Substitutions in a Minibinder Directed at CheW

The target is the chemotaxis protein CheW from Sphingorhabdus soli.

Target sequence: MERLYLIAQLAGTRVALRSSDVDSVVIVRNVTPVPQTQPHLVGLFALRSRVMTLIDARVVVGADTAAHGADGDKAIVVKVGGHAYGIIADAVEDACFLDGEELPIRGKLSPGWRAIAEAMIEHAGETVLVVNPERLVNPPLAHAA

Starting binder sequence: MDREIEELKREVKEIMKEADKEYSVSDIHKLVRRLIRYRRKHPGLSRDELIRLAFLFISIMQS

Folding the sequences together gives this model.
């Protein structure tokens, strides 16, 4: 059972990521745009001796139509399928143990948020979405293909 | 207690050394105190979980 979460703001919304999905939090540097084959990809960035894909969650959730990112942006490094990816974050607020259970999603969510959220959990008197980073890297919206 | 504190200081210093930023002795002590208080509030935490929390705290501080 996951107990440790990273609390962040993605595309203007507070979310939780399971610690087991998170590698680290970084400031991106040396962002290099690449030819776009998928709209949510910003490009590549370097972390130490590794080069990773940088992803803009705003495009994935439908808050923006074009990915953008720059040196100095915050990113959450996540592991998906044995590979590391950077997810641009508006803020990274905390890491904490949450005592509550993950609950099924209730209420209305935009299609973009429903595509990436898996659960809800209580944090500091608020209910926040638990987001699966695999769905950010490989968005499940078929009509976007 | 004293052994736990010294071991945790050592772990925190190692994590900070891997970062691109220098931290003062005061910063290390503040983080270690925060981690000890956290463990006391959550007595079921394993050592590995506490070290993971320390890593994430340090990672956030850099960003």
């Amino acid at each position: 059972m996951e107990r440790l979460y990273l609390i962040a703001q993605l595309a203007g919304t507070r979310v939780a990521l399971r610690s087991s999905d998170v590698d680290s939090v970084v400031i991106v540097r040396n962002v290099t745009p690449v030819p776009q084959t998928q709209p949510h990809l910003v490009g590549l960035f370097a972390l130490r001796s590794r080069v990773m894909t940088l992803i803009d969650a705003r495009v994935v959730v439908g808050a923006d139509t074009a990915a953008h990112g720059a040196d100095g942006d915050k990113a959450i490094v996540v592991k998906v399928g044995g590979h590391a990816y950077g997810i641009i974050a508006d803020a990274v607020e905390d890491a904490c143990f949450l005592d509550g259970e993950e609950l099924p999603i209730r209420g209305k969510l935009s299609p973009g948020w429903r595509a990436i959220a898996e659960a809800m959990i209580e944090h500091a008197g608020e209910t926040v979405l638990v987001v699966n980073p695999e769905r950010l890297v490989n968005p499940p919206l078929a009509h976007a293909a | 207690m004293d052994r736990e504190i010294e071991e945790l200081k050592r772990e925190v210093k190692e994590i900070m050394k891997e970062a691109d930023k220098e931290y003062s002795v005061s910063d290390i002590h503040k983080l270690v105190r925060r981690l000890i208080r956290y463990r006391r509030k959550h007595p079921g935490l394993s050592r590995d979980e506490l070290i993971r929390l320390a890593f994430l705290f340090i990672s956030i501080m850099q960003s």

All structures and outcomes here come from computation, and none was measured experimentally.

1. The binder substitutions Glu18→Tyr and Leu45→Ile give a candidate that underperforms the starting design in silico. Glu18, in helix 1, made a backbone hydrogen bond to target Arg48 that tyrosine does not keep. Loop residue Leu45 rested on target Phe97, whereas isoleucine only grazes target Arg3. Binder Tyr38 also loses its hydrogen bond to the Phe97 backbone. These losses may explain the result, and the starting design remains the incumbent, the best so far.

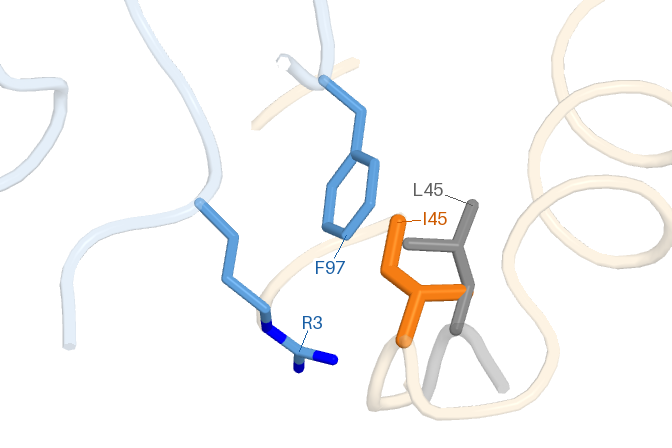
Leu45→Ile near target Arg3 and Phe97, with the old side chain gray, the new one orange and target residues blue. Here and below, any dashes link polar atoms that lie close in one sampled model; the text follows the consensus of the predictions, so the two can differ.

2. Leu53→Met with Ser59→Arg, both in helix 3, is strongly disfavored by the calculation. Leu53 lay against target Ala95, and Ser59 hydrogen-bonded to the backbone of target Val25. A long, charged arginine may fit poorly where serine sat, but no reliable complex emerges to show which substitution is responsible.

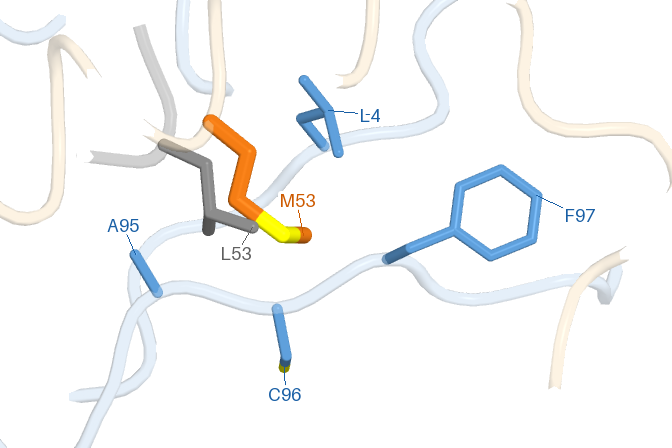
Leu53→Met near target Leu4, Ala95, Cys96 and Phe97.

3. Tyr38→Ile and Ser59→Val together are expected to hurt considerably. In helix 2, Ile38 still touches target Phe97 but gives up tyrosine's contact with target Cys96 and its backbone hydrogen bond. Val59, lacking a hydroxyl, trades serine's hydrogen bond for packing on target Val25, Val26 and Ile27. The binder shifts, gaining contacts with target Glu2 while Ile60 leaves target Leu6. The new packing apparently cannot compensate.

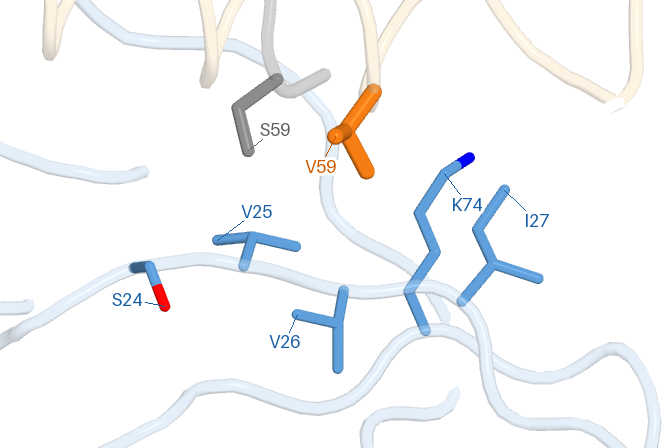
Ser59→Val beside target Ser24, Val25, Val26, Ile27 and Lys74.

4. The candidate with Asp20→Gly and Phe57→Leu outperforms the incumbent in silico. Loop residue Asp20 only brushed target Arg48, and glycine makes no lasting contact. In helix 3, Leu57 covers target Ala95 as phenylalanine did, and binder Leu53 now reaches target Leu4. The smaller side chain may let the helix settle better, although the glycine could also contribute. Both substitutions are carried forward.

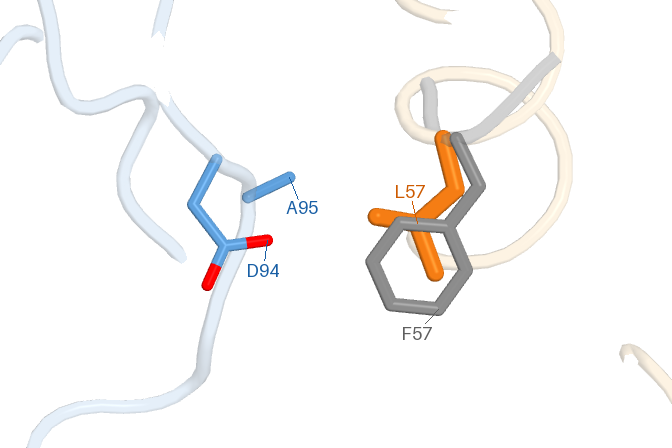
Phe57→Leu next to target Asp94 and Ala95.

5. Combining Arg34→Gln, Leu45→Lys, Leu53→Met and Phe55→Lys is disfavored by the calculation. Neutral Gln34, in helix 2, cannot keep arginine's salt bridge to target Asp94. In helix 3, Met53 loses target Ala95, and Lys55 abandons phenylalanine's packing on target Ser24. Lys45 adds a hydrogen bond to the backbone of target Glu2, but the losses seem to outweigh the gains.

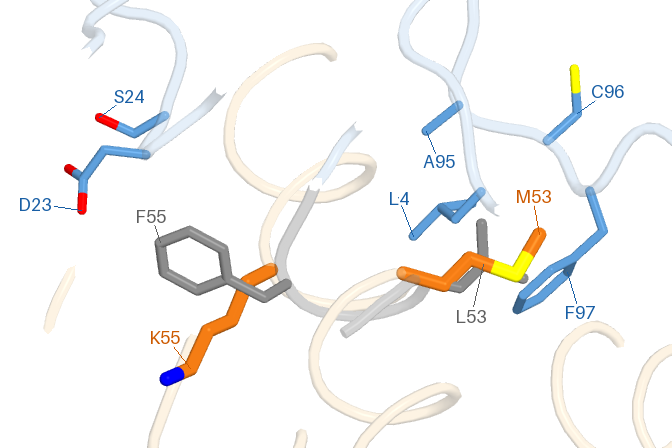
Leu53→Met and Phe55→Lys with target Leu4, Ser24, Ala95, Phe97 and their neighbors.

6. With Arg52→Lys, Phe55→Ile, Leu57→Tyr and Ile60→Val, the candidate underperforms badly in silico and has no dependable placement. All lie in helix 3. Arg52 hydrogen-bonded to the backbone of target Ser19 and Val22, while the others packed on target Ser24, Ala95 and the Leu6, Val92 and Asp94 patch, respectively. Reshaping so much of one face probably spoils its fit.

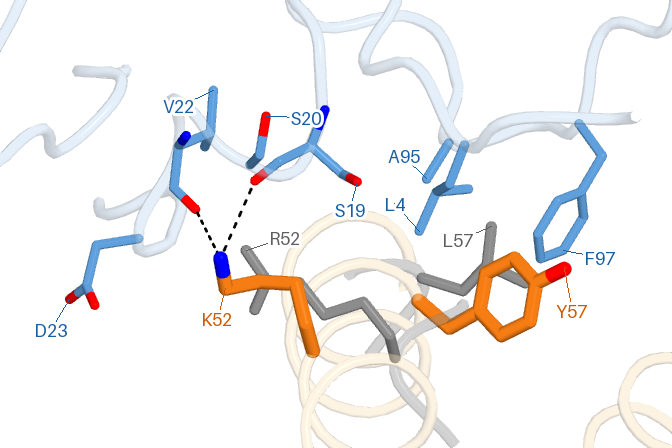
Arg52→Lys and Leu57→Tyr with target Leu4, Ser19, Val22, Ala95 and nearby residues.

7. Lys17→Ala with Arg52→Lys leaves the calculated outcome essentially unchanged. Position 17, in helix 1, has no persistent target contact either way. Lys52 reproduces arginine's packing on target Leu4 and its hydrogen bonds to the target backbone at Ser19 and Val22. Both side chains offer a long stem and a positive tip suited to carbonyl oxygens, so lysine alone is unlikely to explain candidate 6. The incumbent stands.

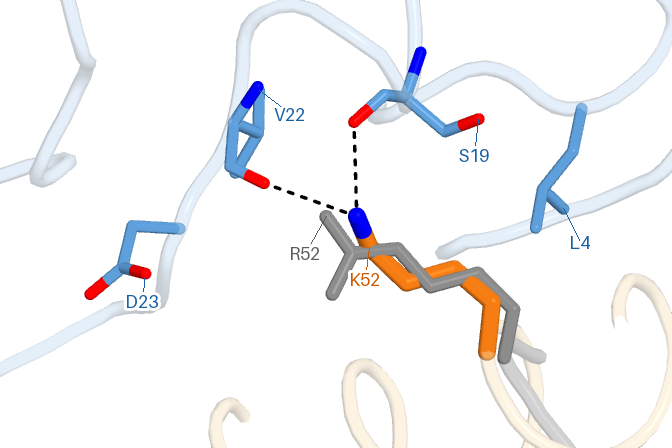
Arg52→Lys among target Leu4, Ser19, Val22 and Asp23.

8. The calculation heavily disfavors Glu49→Lys, Arg52→Phe, Leu57→Glu and Ser63→Leu together. Glu49, in helix 3, touched target Phe97, and the terminal Ser63 lay along target Val25 to Ile27. No trustworthy complex is predicted, so the cause must be inferred: Phe52 cannot donate arginine's hydrogen bonds, and Glu57 would put a charge against nonpolar target Ala95.

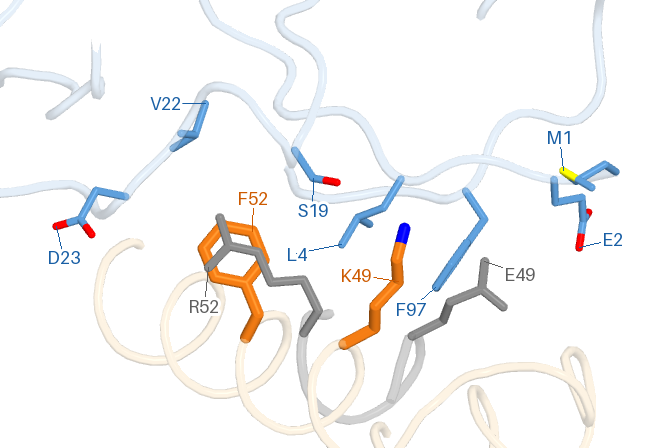
Arg52→Phe and Glu49→Lys with target Glu2, Leu4, Ser19, Val22, Phe97 and neighboring residues.

9. Val32→Leu, Leu45→Val, Glu49→Asp and Ser63→Leu are together expected to help. Position 32, in helix 2, stays off the target, and the shorter Val45 and Asp49 both keep target Phe97. Leu63 retains target Val25 and Val26 and reaches Lys74 and Val92, a largely nonpolar surface that plausibly suits leucine better than serine. Binder Tyr38 gains a hydrogen bond to target Glu2, while those from binder His42 and Ser59 disappear. No substitution can be credited alone, and all four enter the incumbent.

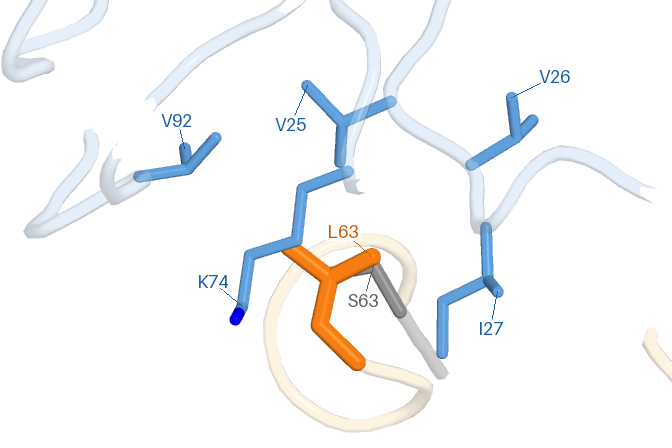
Ser63→Leu against target Val25, Val26, Ile27, Lys74 and Val92.

10. Arg34→Gln, Tyr38→Phe, Arg52→Lys and Leu63→Gln yield a candidate that underperforms severely in silico. Its position on the target is uncertain, but the chemistry suggests several costs. Gln34 lacks the charge that paired with target Asp94, Phe38 lacks the hydroxyl available to target Glu2, and Gln63 brings a polar amide to the target valines. Lys52, tolerated earlier, is a less likely cause.

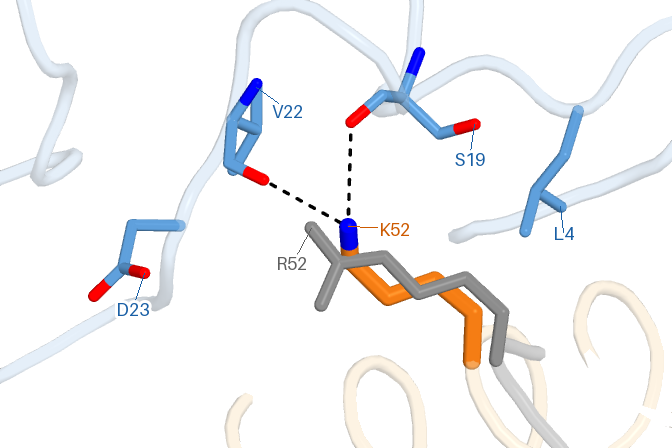
Arg52→Lys shown with target Leu4, Ser19, Val22 and Asp23.

11. The set Lys17→Ala, Ile28→Leu, Asp48→Glu and Leu53→Gln is favored by the calculation. The first three, in helices 1, 2 and 3, make no sustained target contact. Gln53 preserves leucine's packing on target Leu4, Ala95 and Phe97 and adds a hydrogen bond to the Ala95 backbone. Binder Leu50 also gains target Phe97, while Leu56 leaves target Leu4. An amide that satisfies a strand's backbone without sacrificing packing is a plausible, though not isolated, source of the gain. This candidate becomes the incumbent.

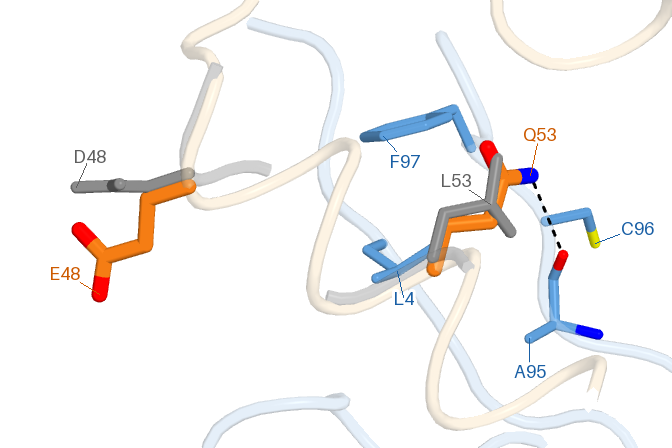
Leu53→Gln and Asp48→Glu with target Leu4, Ala95, Cys96 and Phe97.

12. Asp49→Glu, Phe55→Val, Leu56→Gly and Ser59→Thr are expected to hurt greatly, and no convincing complex forms in the model. Gly56 removes the side chain that covered target Ala95, and Val55 offers target Ser24 less surface. Glycine and the β-branched valine and threonine also tend to destabilize helices, so helix 3 itself may suffer.

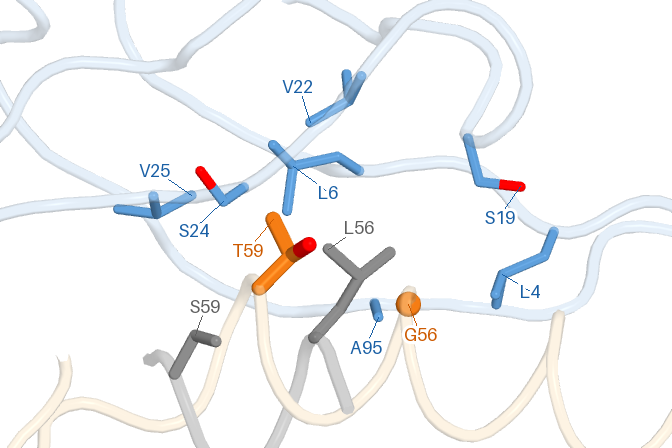
Leu56→Gly and Ser59→Thr near target Leu4, Leu6, Ser24, Val25 and Ala95.

13. A candidate carrying Met1→Pro, Met16→Leu, Arg52→Lys and Gln53→Met underperforms in silico. Positions 1 and 16 do not engage the target, and Lys52 keeps arginine's contacts. Met53 still meets target Leu4 and Phe97 but loses both the packing and the hydrogen bond at target Ala95, the likeliest reason for the decline.

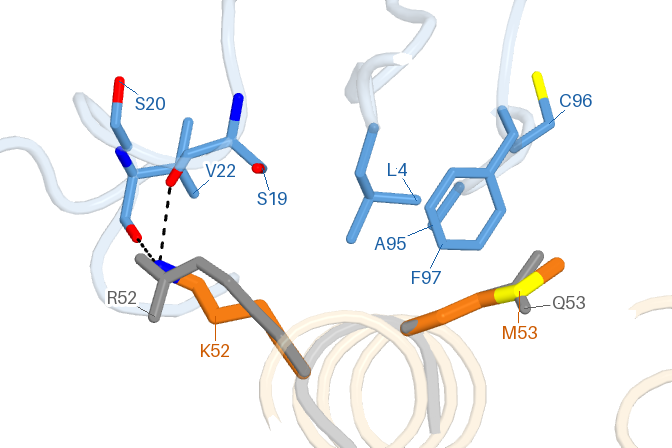
Arg52→Lys and Gln53→Met with target Leu4, Ser19, Val22 and Ala95 to Phe97.

14. Tyr38→Ile paired with Leu56→Asp is sharply disfavored by the calculation, which cannot place the binder reliably. Isoleucine lacks tyrosine's means of hydrogen bonding to target Glu2. Aspartate would replace leucine's nonpolar contact with target Ala95 by a charge that is costly to bury. Either could be responsible.

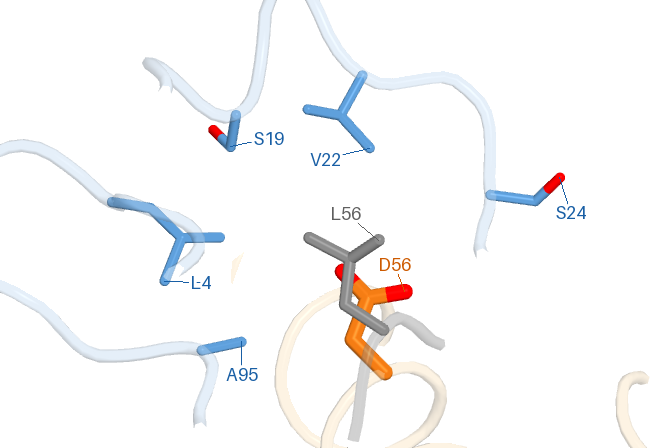
Leu56→Asp, superimposed on the incumbent's pose, near target Leu4, Ser19, Val22, Ser24 and Ala95.

15. Leu50→Ile, Arg52→Met, Leu57→Val and Leu63→Asn together underperform by a wide margin in silico. Ile50, in helix 3, keeps target Phe97. Met52 packs on target Leu4 but cannot supply the hydrogen bonds to the target backbone. The shorter Val57 scarcely reaches target Ala95, and Asn63 reduces leucine's broad contact to a glancing one with target Ile27. New contacts from binder Ser59 and Ile60 apparently do not offset these losses.

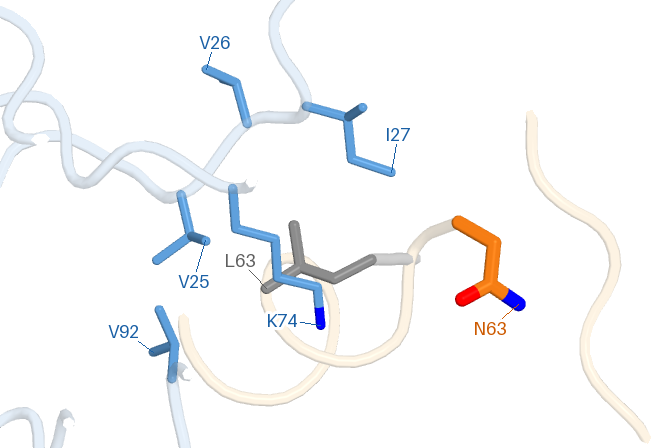
Leu63→Asn beside target Val25, Val26, Ile27, Lys74 and Val92.

16. Arg52→His with Gln53→Arg is expected to hurt substantially. His52 keeps the hydrogen bond to target Val22 but loses the one to Ser19. Arg53 reproduces glutamine's contacts, yet binder Arg34 loses its salt bridge to target Asp94 and its hydrogen bond to the Ala95 backbone. The added positive charge may displace Arg34, though the two substitutions are not separated.

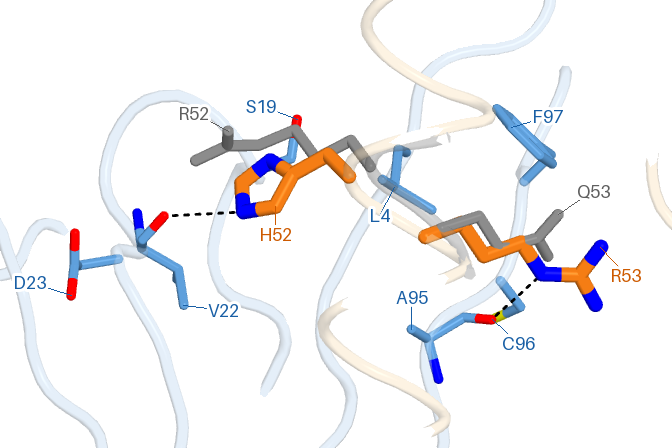
Gln53→Arg and Arg52→His with target Leu4, Ser19, Val22 and Ala95 to Phe97.

17. The calculation disfavors the combination of Met1→Arg, Arg52→Lys, Gln53→Met and Ser59→Tyr. Arg1 stays clear of the target, Lys52 preserves its contacts, and Tyr59, like serine, only skims target Val25. This time Met53 keeps all of glutamine's packing and loses just the hydrogen bond to target Ala95, which supports the inference that this bond matters.

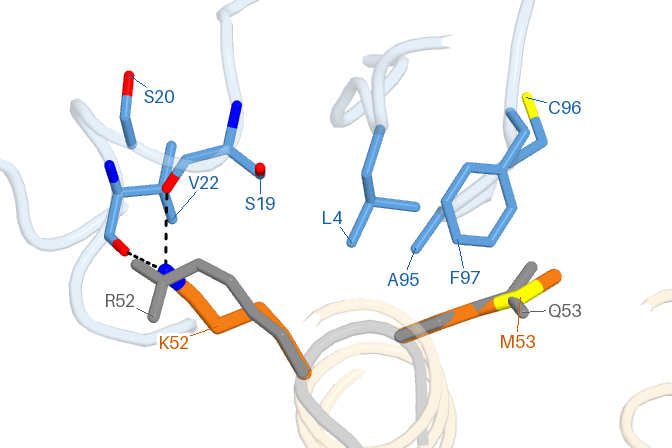
Gln53→Met and Arg52→Lys near target Leu4, Ser19, Val22, Ala95 and Phe97.

18. Leu50→Ile with Arg52→Lys performs on a par with the incumbent in silico. Ile50 sits on target Phe97 as leucine did, and Lys52 again maintains the packing on target Leu4 and the bonds to Ser19 and Val22. Both substitutions appear tolerated, but neither is adopted.

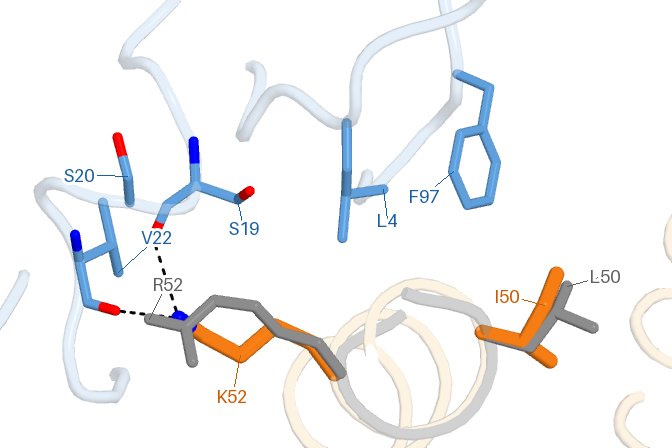
Arg52→Lys and Leu50→Ile with target Leu4, Ser19, Ser20, Val22 and Phe97.

The best design overall is candidate 11, which includes the substitutions from candidates 4 and 9. It far outperforms the starting design in silico, and its interface is predicted with confidence.

Final binder sequence: MDREIEELKREVKEIMAEAGKEYSVSDLHKLLRRLIRYRRKHPGVSREDLIRQAFLLISIMQL

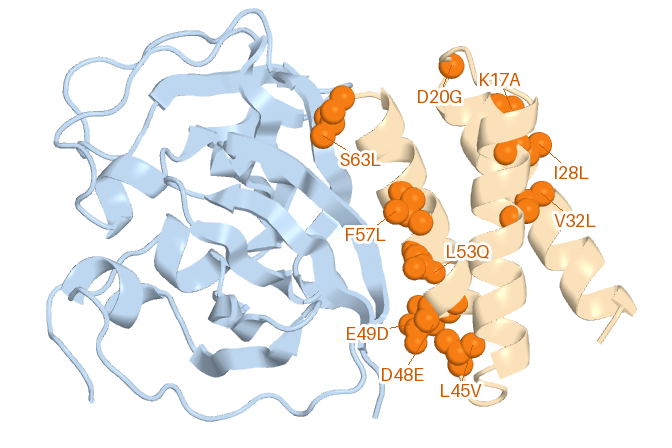
The final complex, with the target pale blue, the binder pale orange and side chains that differ from the start as orange spheres.

The predictions favor a binder that lays helix 3 across CheW's strands, combining nonpolar packing with hydrogen bonds to the target backbone. Binder position 52 calls for a long, positive donor, arginine or lysine, to reach target Ser19 and Val22. Position 53 suits glutamine, which both packs and bonds at target Ala95. Leucines at 56 and 57 cover that same alanine, Phe55 rests on target Ser24, Ile60 meets target Val92 and Asp94, and Leu63 fills the patch around target Val25. From helix 2, Arg34 supplies a positive partner for target Asp94, and Tyr38 offers a hydroxyl to target Glu2 and a ring to Phe97. Binder positions 45, 49 and 50 also surround Phe97 and appear to accept some conservative changes.

Since substitutions were always combined, the cautions are inferences. The predictions weigh against losing hydrogen-bond donors at binder positions 52 and 53, neutralizing Arg34, replacing Tyr38, putting acidic or smaller side chains at 56 and 57, and placing a polar amide at 63.